Tuning a nanobody against an FtsK gamma domain-containing protein

The target is an FtsK gamma domain-containing protein from unclassified Hydrogenophilales: MGIKNPSLQDALEVLLQRQREHGKPVIDYPISLLQRRLRLGYACAVSLMGELKLLGFVRTISETAVQLTFSPTEQDSP

The starting nanobody, numbered sequentially along its chain, is: EVQLVESGGGLVQPGGSLRLSCAASDYDFSSYLFGWYRQAPGKGREFVAAILVGGRTLYADSVKGRFTISRDNSKNTVYLQMNSLRAEDTAVYYCAAVNSLNSSRLYWGQGTQVTVSS

Predicted starting complex, target first:
Amino acid sequence: MGIKNPSLQDALEVLLQRQREHGKPVIDYPISLLQRRLRLGYACAVSLMGELKLLGFVRTISETAVQLTFSPTEQDSP
Amino acid sequence: EVQLVESGGGLVQPGGSLRLSCAASDYDFSSYLFGWYRQAPGKGREFVAAILVGGRTLYADSVKGRFTISRDNSKNTVYLQMNSLRAEDTAVYYCAAVNSLNSSRLYWGQGTQVTVSS
């Protein structure tokens, strides 16, 4: 496979981008989002989400949504 | 494979400042993201700040504007500058590291005590 394998940091950046795009702290359907943006299979997306939770970067708020545990700053745009 | 050693903790008055350091043993420091976490007695460990590969920083809302995380890849060291300290910042502070390319292992330092008291 000649393409870059997505990393934990790539997954975090996807969530930060979505939060900026929508102006909301809550991210709906984050597994599907990771799959689409990073071209991941389901199991890989679930694994990366689990690592984000372990590090305390996200918290589950419902069956379909997570919330970042911090607010993005205006100066941290990619 | 990475070992982390925190230093710089101590006793300080409210409103004071401290700088914590986290020396990382390692051969691939620049590939790691780093975080500071803290744990007050009887409480769970809480996220404080992180610095990503490439330099992007993240802060818990409770410390934003008062704490600054930074890294110096040439010295294999991560810093947490803590200003305007408050009693509620009292905790053991832990440095943590994850390789951004292979996140199967989370590494922790031993912790350094920060006490903010009159």

All structures and binding effects described here come from computation, and none has been measured.

Would Arg56→Ile + Tyr59→Val + Ser100→Gln in the binder help or hurt the predicted interaction with the target? Neither, really. In CDR2, Ile56 gives up arginine's salt bridge to target Glu13 but also removes a positive charge near target Arg20. Binder Val59 and Thr57 gain backbone hydrogen bonds to target Ser71 and Thr73, respectively, while in CDR3, Val98 and Ser103 lose contact and Gln100 only grazes the target. Gains and losses seem to cancel, and the starting design remains the parent sequence, the best so far, on which the next trial builds.

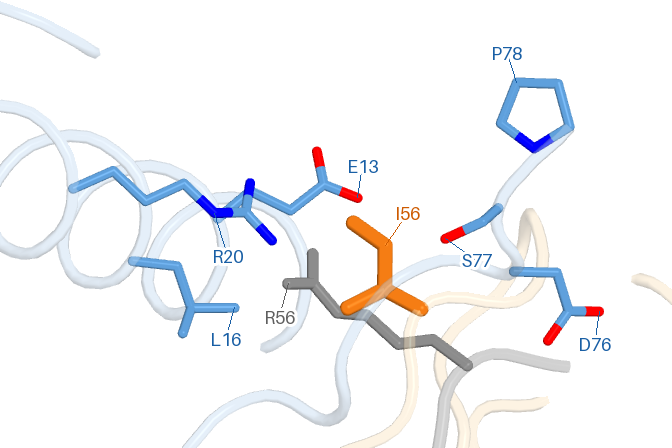
Arg56→Ile near target Glu13, Leu16 and Arg20, with the old side chain gray, the new one orange and target residues blue. Here and below, any dashes link polar atoms that lie close in one sampled model; some don't hold up in repeat predictions, and the text doesn't count them.

With Ala50→Arg + Leu52→Gly + Tyr59→Phe, is predicted binding tightened or loosened? Loosened a great deal, by the look of it, and no reliable bound arrangement emerges. In the parent sequence, CDR2's Ala50 lies against target Phe57, and Leu52 against target Gln9 and Leu12. A long, charged arginine may not fit the first spot, and glycine leaves the second empty, though the trial cannot apportion blame.

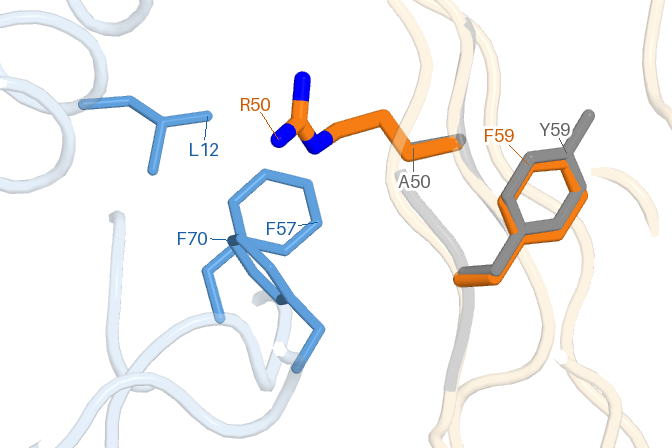
Ala50→Arg and Tyr59→Phe, overlaid on the earlier pose, with target Leu12, Phe57 and Phe70.

For predicted binding, is Leu33→Ala + Leu52→Pro + Val53→Ile an upgrade or a downgrade? A steep downgrade, with no dependable placement on the target. Leu33, in CDR1, only brushes the target in the parent sequence, but Val53 hydrogen bonds through its backbone to target Gln9. Proline next door could distort that backbone while also removing leucine's nonpolar reach.

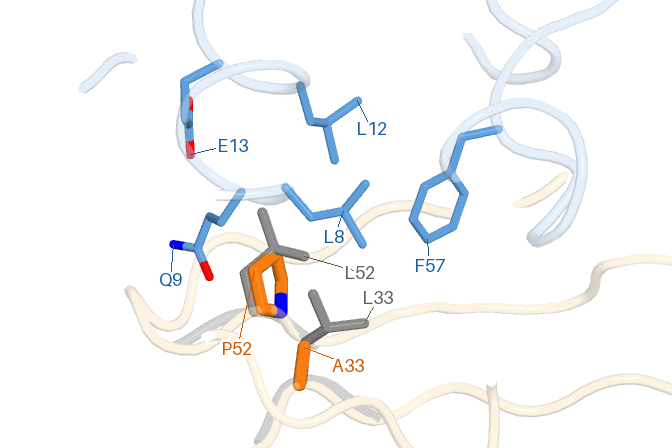
Leu52→Pro and Leu33→Ala, overlaid on the earlier pose, with target Leu8, Gln9 and Leu12.

What's the predicted effect of Leu52→Asp + Arg56→Tyr + Ser103→Tyr on binding? Negative, and strongly so. The complex is too uncertain to read new contacts from. Aspartate would put a charge against target Leu12, an unwelcome pairing, while the tyrosines replace side chains that bond to target Glu13 and Glu51. Any of these could contribute.

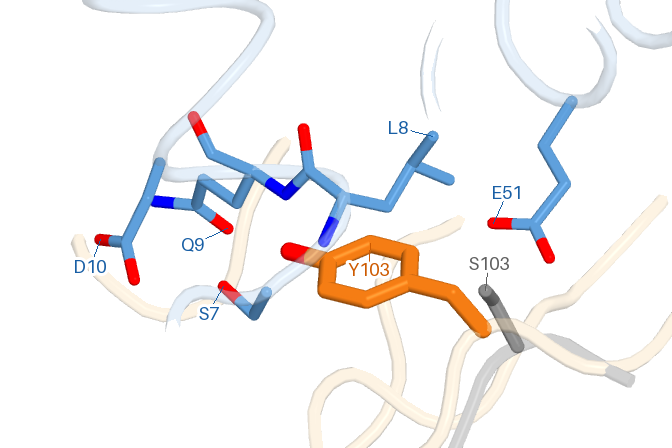
Ser103→Tyr, overlaid on the earlier pose, with target Ser7, Leu8 and Glu51.

True or false: Leu52→Pro + Arg56→Ile + Ser103→Gly strengthens predicted binding. False; it gets much weaker, with no convincing docked structure. Ile56 was tolerated in the first trial's combination, so suspicion falls on the proline and on Gly103, which cannot keep serine's side-chain hydrogen bond to target Glu51.

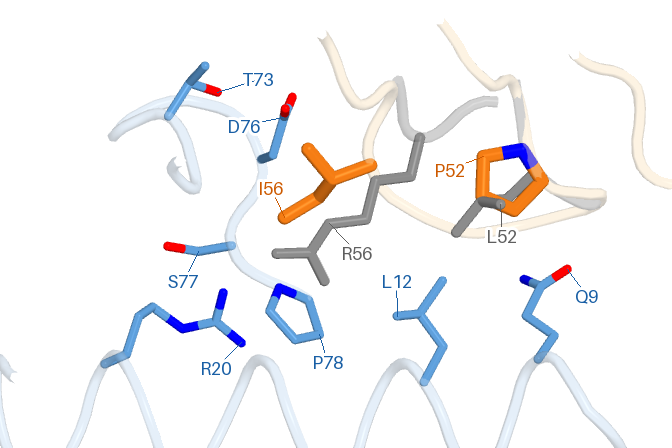
Arg56→Ile and Leu52→Pro, overlaid on the earlier pose, with target Gln9, Leu12 and Arg20.

Would Leu52→Phe + Arg56→Gly + Thr57→Ile help or hurt the modelled interaction? Hurt, badly, leaving the binding mode unresolved. Phenylalanine keeps position 52 nonpolar but makes it bulkier, glycine forfeits the salt bridge to target Glu13, and isoleucine offers nothing polar to nearby target Asp76. Their separate effects are unknown.

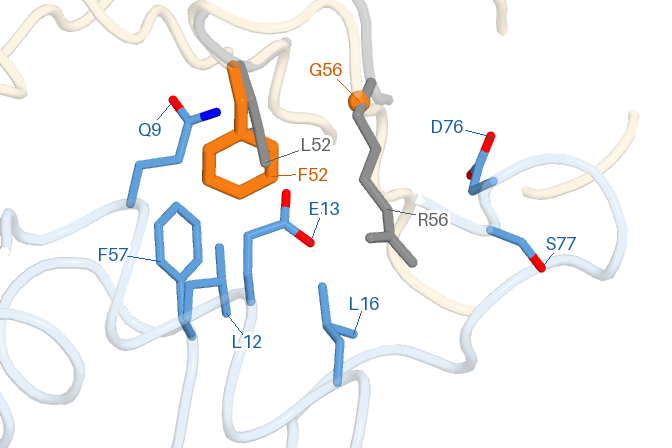
Leu52→Phe and Arg56→Gly, overlaid on the earlier pose, with target Gln9, Leu12 and Glu13.

With Arg56→Ile + Thr57→Arg + Tyr59→Val, is predicted binding tightened or loosened? Tightened, by the look of it. Thr57 hardly reached target Asp76, whereas Arg57 rests against it and forms backbone hydrogen bonds with it and with target Thr73. Ile56 trades target Glu13 for contact with Asp76. Binder Val59 and the framework's Asp61 pair backbone to backbone with target Ser71 and Thr69, much as neighboring strands do.

Since Ile56 and Val59 also appeared in the neutral first trial, an arginine beside an acidic target residue is a plausible source of the gain, although the two variants differ at binder position 100 too. All three mutations enter the parent sequence.

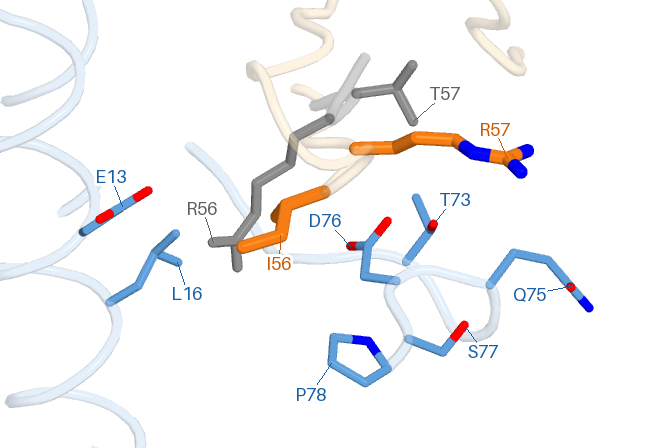
Thr57→Arg and Arg56→Ile with target Glu13, Thr73 and Asp76.

For predicted binding, is Ile56→His + Leu58→Asp + Ser100→Thr an upgrade or a downgrade? A major downgrade, and the binder finds no trustworthy position. CDR2's Leu58 normally nestles among target Leu16, Phe70 and Pro72. Burying aspartate in that oily patch would strip away its water without supplying a partner for its charge, making it the likeliest culprit of the three.

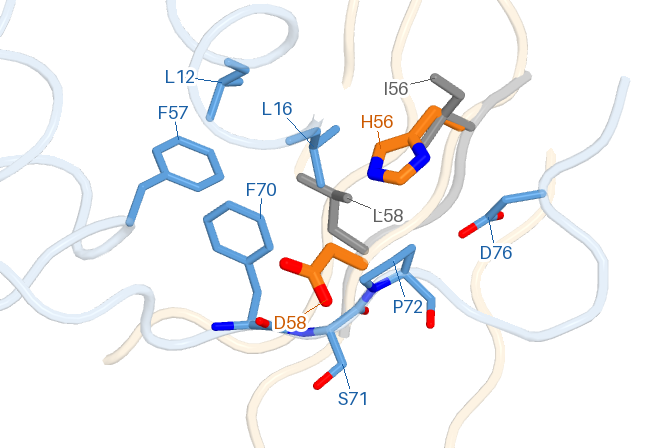
Leu58→Asp and Ile56→His, overlaid on the earlier pose, with target Leu16, Phe70 and Pro72.

What's the predicted effect of Ser100→Arg on binding? Positive. Serine at this CDR3 position offered a backbone hydrogen bond to target Ser7. Arginine stretches along target Gln9 and forms a salt bridge with target Asp10, while binder Leu58 and Asp61 gain contact with target Leu12 and Phe70. This lone mutation earns the credit, probably because it has both the length and the charge to engage the acidic residue. Arg100 joins the parent sequence.

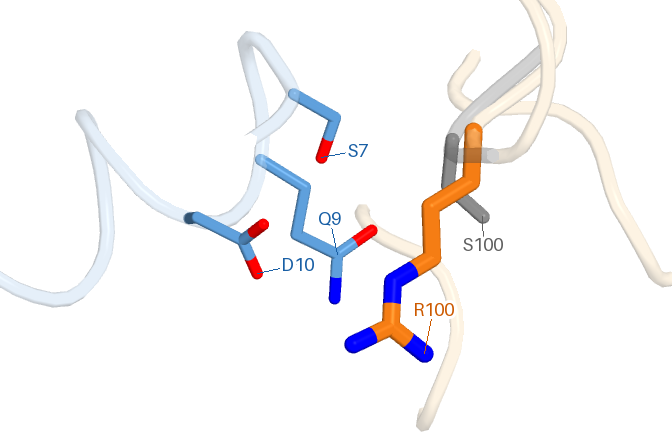
Ser100→Arg with target Ser7, Gln9 and Asp10.

True or false: Leu52→Phe + Gly55→Arg + Leu106→Phe strengthens predicted binding. False; it gets far weaker. Each new phenylalanine keeps its predecessor's partners, target Gln9 and Leu12 for position 52 and target Leu55 for position 106, and Arg55 reaches target Pro78. However, binder Leu33 and Val53 lose their hold on target Gln9, and binder Leu58 leaves target Leu12. The added bulk may unsettle the neighbors.

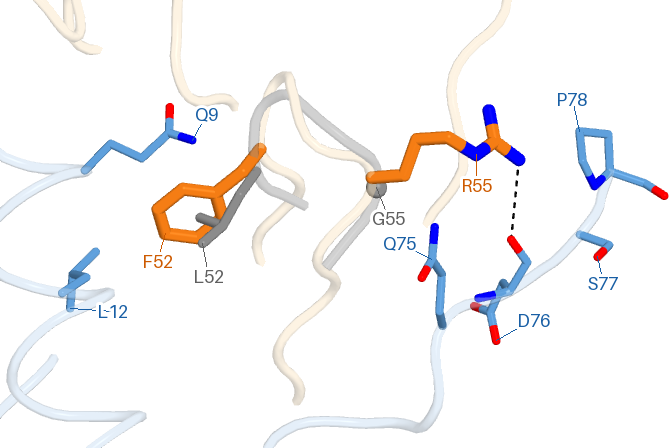
Leu52→Phe and Gly55→Arg with target Gln9, Leu12 and Pro78.

Would Val53→Leu + Val59→Met + Ser103→Ile help or hurt the predicted interaction? Hurt, considerably. Leu53 and Met59 keep their backbone hydrogen bonds and add contact with target Gln9 and Thr73, and Ile103 meets target Leu8 and Leu48. Yet binder Arg100 loses both Gln9 and its salt bridge to target Asp10, and binder Asp61 slips off target Phe70. The extra nonpolar contact apparently does not compensate.

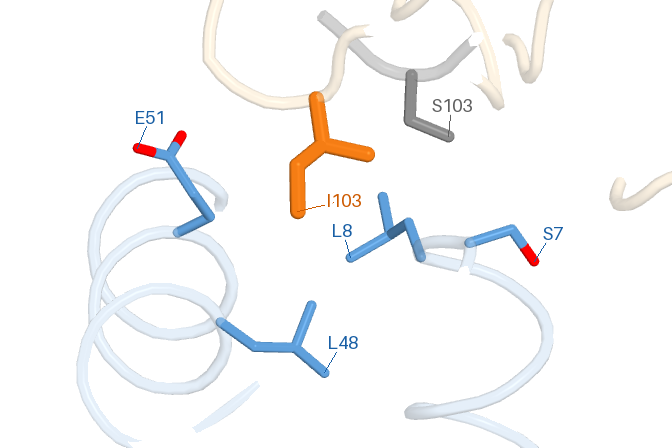
Ser103→Ile with target Leu8, Leu48 and Glu51.

With Leu33→Phe + Leu52→Pro + Ile56→Leu, is predicted binding tightened or loosened? Sharply loosened, it seems, with no credible complex to inspect. Leu33 and Leu52 both lean on target Gln9 in the parent sequence, so a larger ring at one and a rigid proline at the other could disrupt the same site.

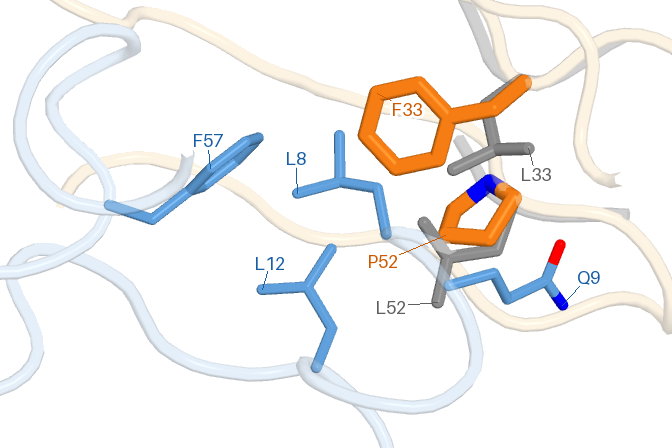
Leu33→Phe and Leu52→Pro with target Leu8, Gln9 and Leu12.

For predicted binding, is Ile56→Leu alone an upgrade or a downgrade? Neither; a sideways move. Isoleucine now only skims target Glu13 and Leu16, and leucine is similarly distant from target Leu16 and Pro72. Binder Leu52 and Leu58 shed some contact without evident cost. This points to the other two mutations as the cause of the previous trial's drop. Ile56 stays.

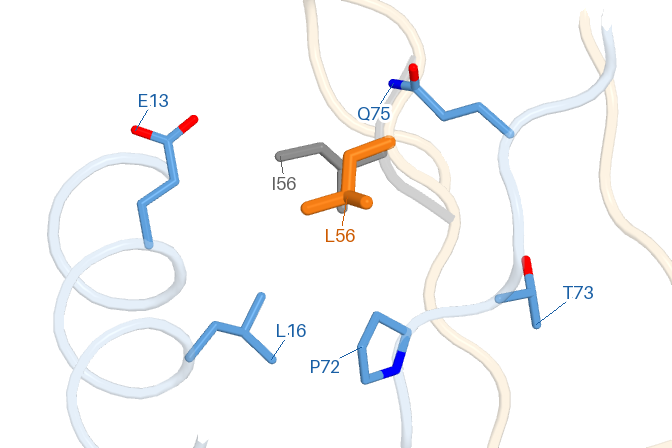
Ile56→Leu with target Glu13, Leu16 and Pro72.

What's the predicted effect of Val59→Ile on binding? Neutral. Both residues make the same backbone hydrogen bond with target Ser71, and isoleucine's added contact with target Thr73 brings no clear benefit. A bond made by the backbone can survive such a modest side-chain change. The parent sequence keeps Val59.

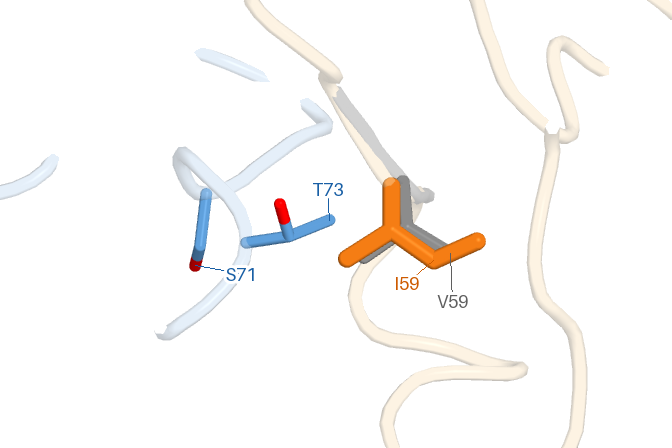
Val59→Ile with target Ser71 and Thr73.

True or false: Asn99→Ser + Ser103→Arg + Arg105→Leu strengthens predicted binding. True, it improves. Ser103 had come to sit only loosely near target Ser7 and Leu8. Arg103 lies against target Leu48 and Glu51, forms a salt bridge with that glutamate and hydrogen bonds to the backbone of target Pro6. A long stem with a charged tip suits this mixed surface. Binder positions 99 and 105 make no lasting target contact before or after, so Arg103 is the probable driver, though indirect effects on CDR3 remain possible. All three mutations pass into the parent sequence.

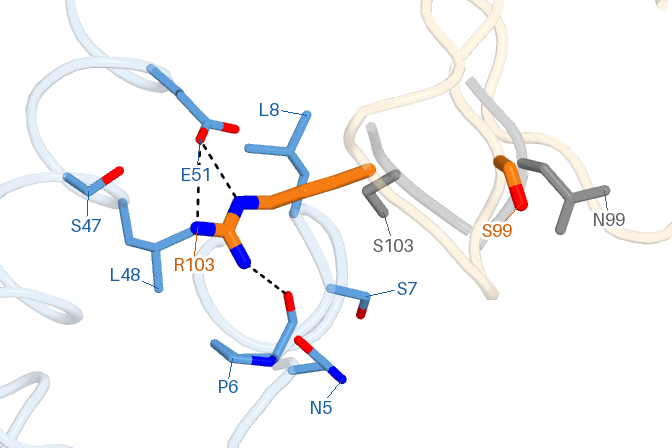
Ser103→Arg and Asn99→Ser with target Pro6, Leu48 and Glu51.

Would Arg57→Thr + Ser99→Asp + Arg100→Gln help or hurt the predicted interaction? Hurt, by a wide margin. Thr57 still hydrogen bonds to target Thr73, and Gln100 to the backbone of target Gln9, but the salt bridges to target Asp76 and Asp10 are gone. Asp99 adds negative charge without a steady partner. Neutral hydrogen bonds appear to be poor substitutes for the charge pairs, although no single mutation is isolated.

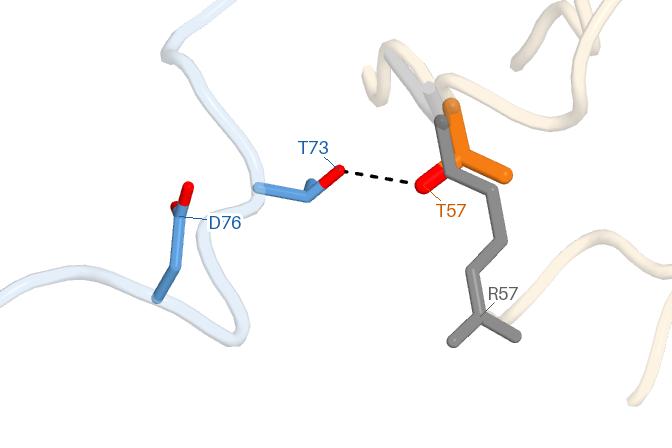
Arg57→Thr with target Thr73 and Asp76.

With Arg103→His, is predicted binding tightened or loosened? Loosened, by the look of it. Histidine touches target Ser7, Leu8, Leu48 and Glu51 and hydrogen bonds to the glutamate, but it loses the salt bridge and the bond to target Pro6. It is shorter and mostly uncharged, so the result suggests that arginine's reach and charge matter more than broad contact.

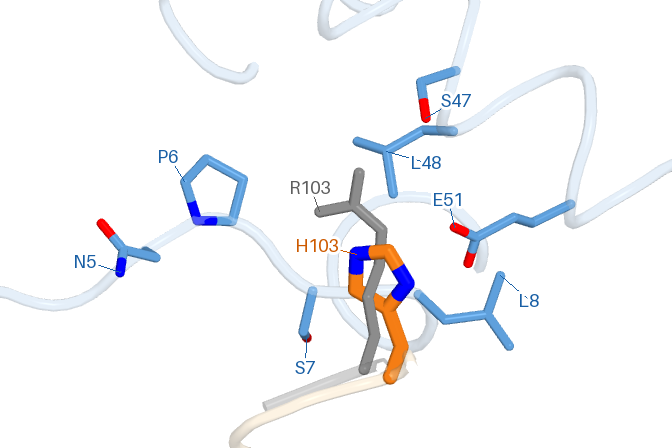
Arg103→His with target Pro6, Leu48 and Glu51.

For predicted binding, is Leu52→Phe alone an upgrade or a downgrade? A large downgrade. Where leucine touches target Gln9, the ring spreads across Gln9, Leu12, Glu13 and Leu16. Meanwhile binder Leu58 loses target Leu12, and binder Arg100 loses Gln9. The ring may gain its contacts by crowding better-placed neighbors, and it could account for much of the damage in the earlier combinations containing it.

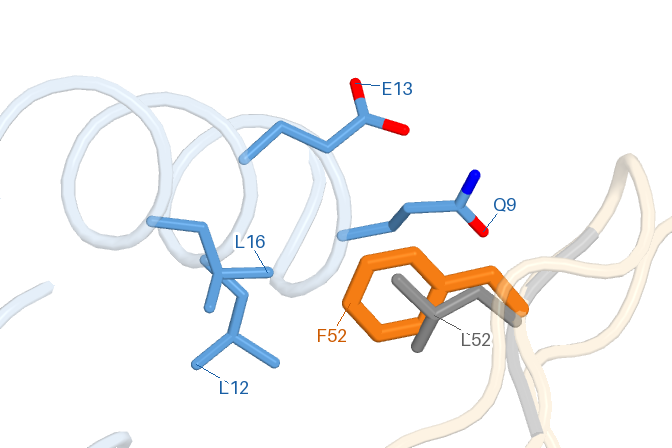
Leu52→Phe with target Gln9, Leu12, Glu13 and Leu16.

The best design overall carries Arg56→Ile + Thr57→Arg + Tyr59→Val + Asn99→Ser + Ser100→Arg + Ser103→Arg + Arg105→Leu. It is predicted to bind far better than the starting nanobody, with moderate confidence in the modelled interface.

Its sequence is: EVQLVESGGGLVQPGGSLRLSCAASDYDFSSYLFGWYRQAPGKGREFVAAILVGGIRLVADSVKGRFTISRDNSKNTVYLQMNSLRAEDTAVYYCAAVSRLNRSLLYWGQGTQVTVSS

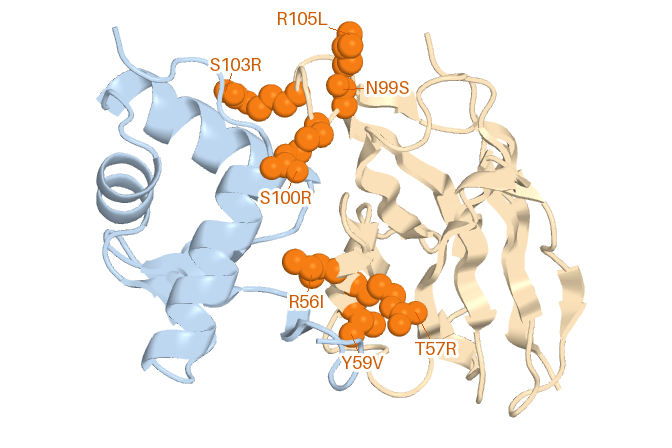
The whole final complex, with the target pale blue, the binder pale orange and side chains that differ from the start as orange spheres.

The predictions favor a binder that surrounds a closely fitted nonpolar center with arginines reaching the target's acidic residues: Arg57 to target Asp76, Arg100 to target Asp10 and Arg103 to target Glu51. Single mutations support the last two, while the case for Arg57 rests on combinations.

In the center, they favor leucine at binder position 52, beside target Gln9, and at 58, against target Leu12, Leu16, Phe70 and Pro72. Small Ala50 and framework Phe47 cover target Phe57, and framework Tyr37 and Trp108 meet target Leu55, though the three aromatic residues were never varied. Binder positions 57, 59 and 61 pair their backbones with target Thr73, Ser71 and Thr69. Valine or isoleucine serves at 59, and isoleucine or leucine at 56.

Above all, the predictions argue against replacing binder Leu52, since every variant that did so fared far worse, though only phenylalanine was tried alone. They also discourage putting charge into the nonpolar center, giving up the salt bridges, and adding bulk that wins new contacts at the expense of existing ones.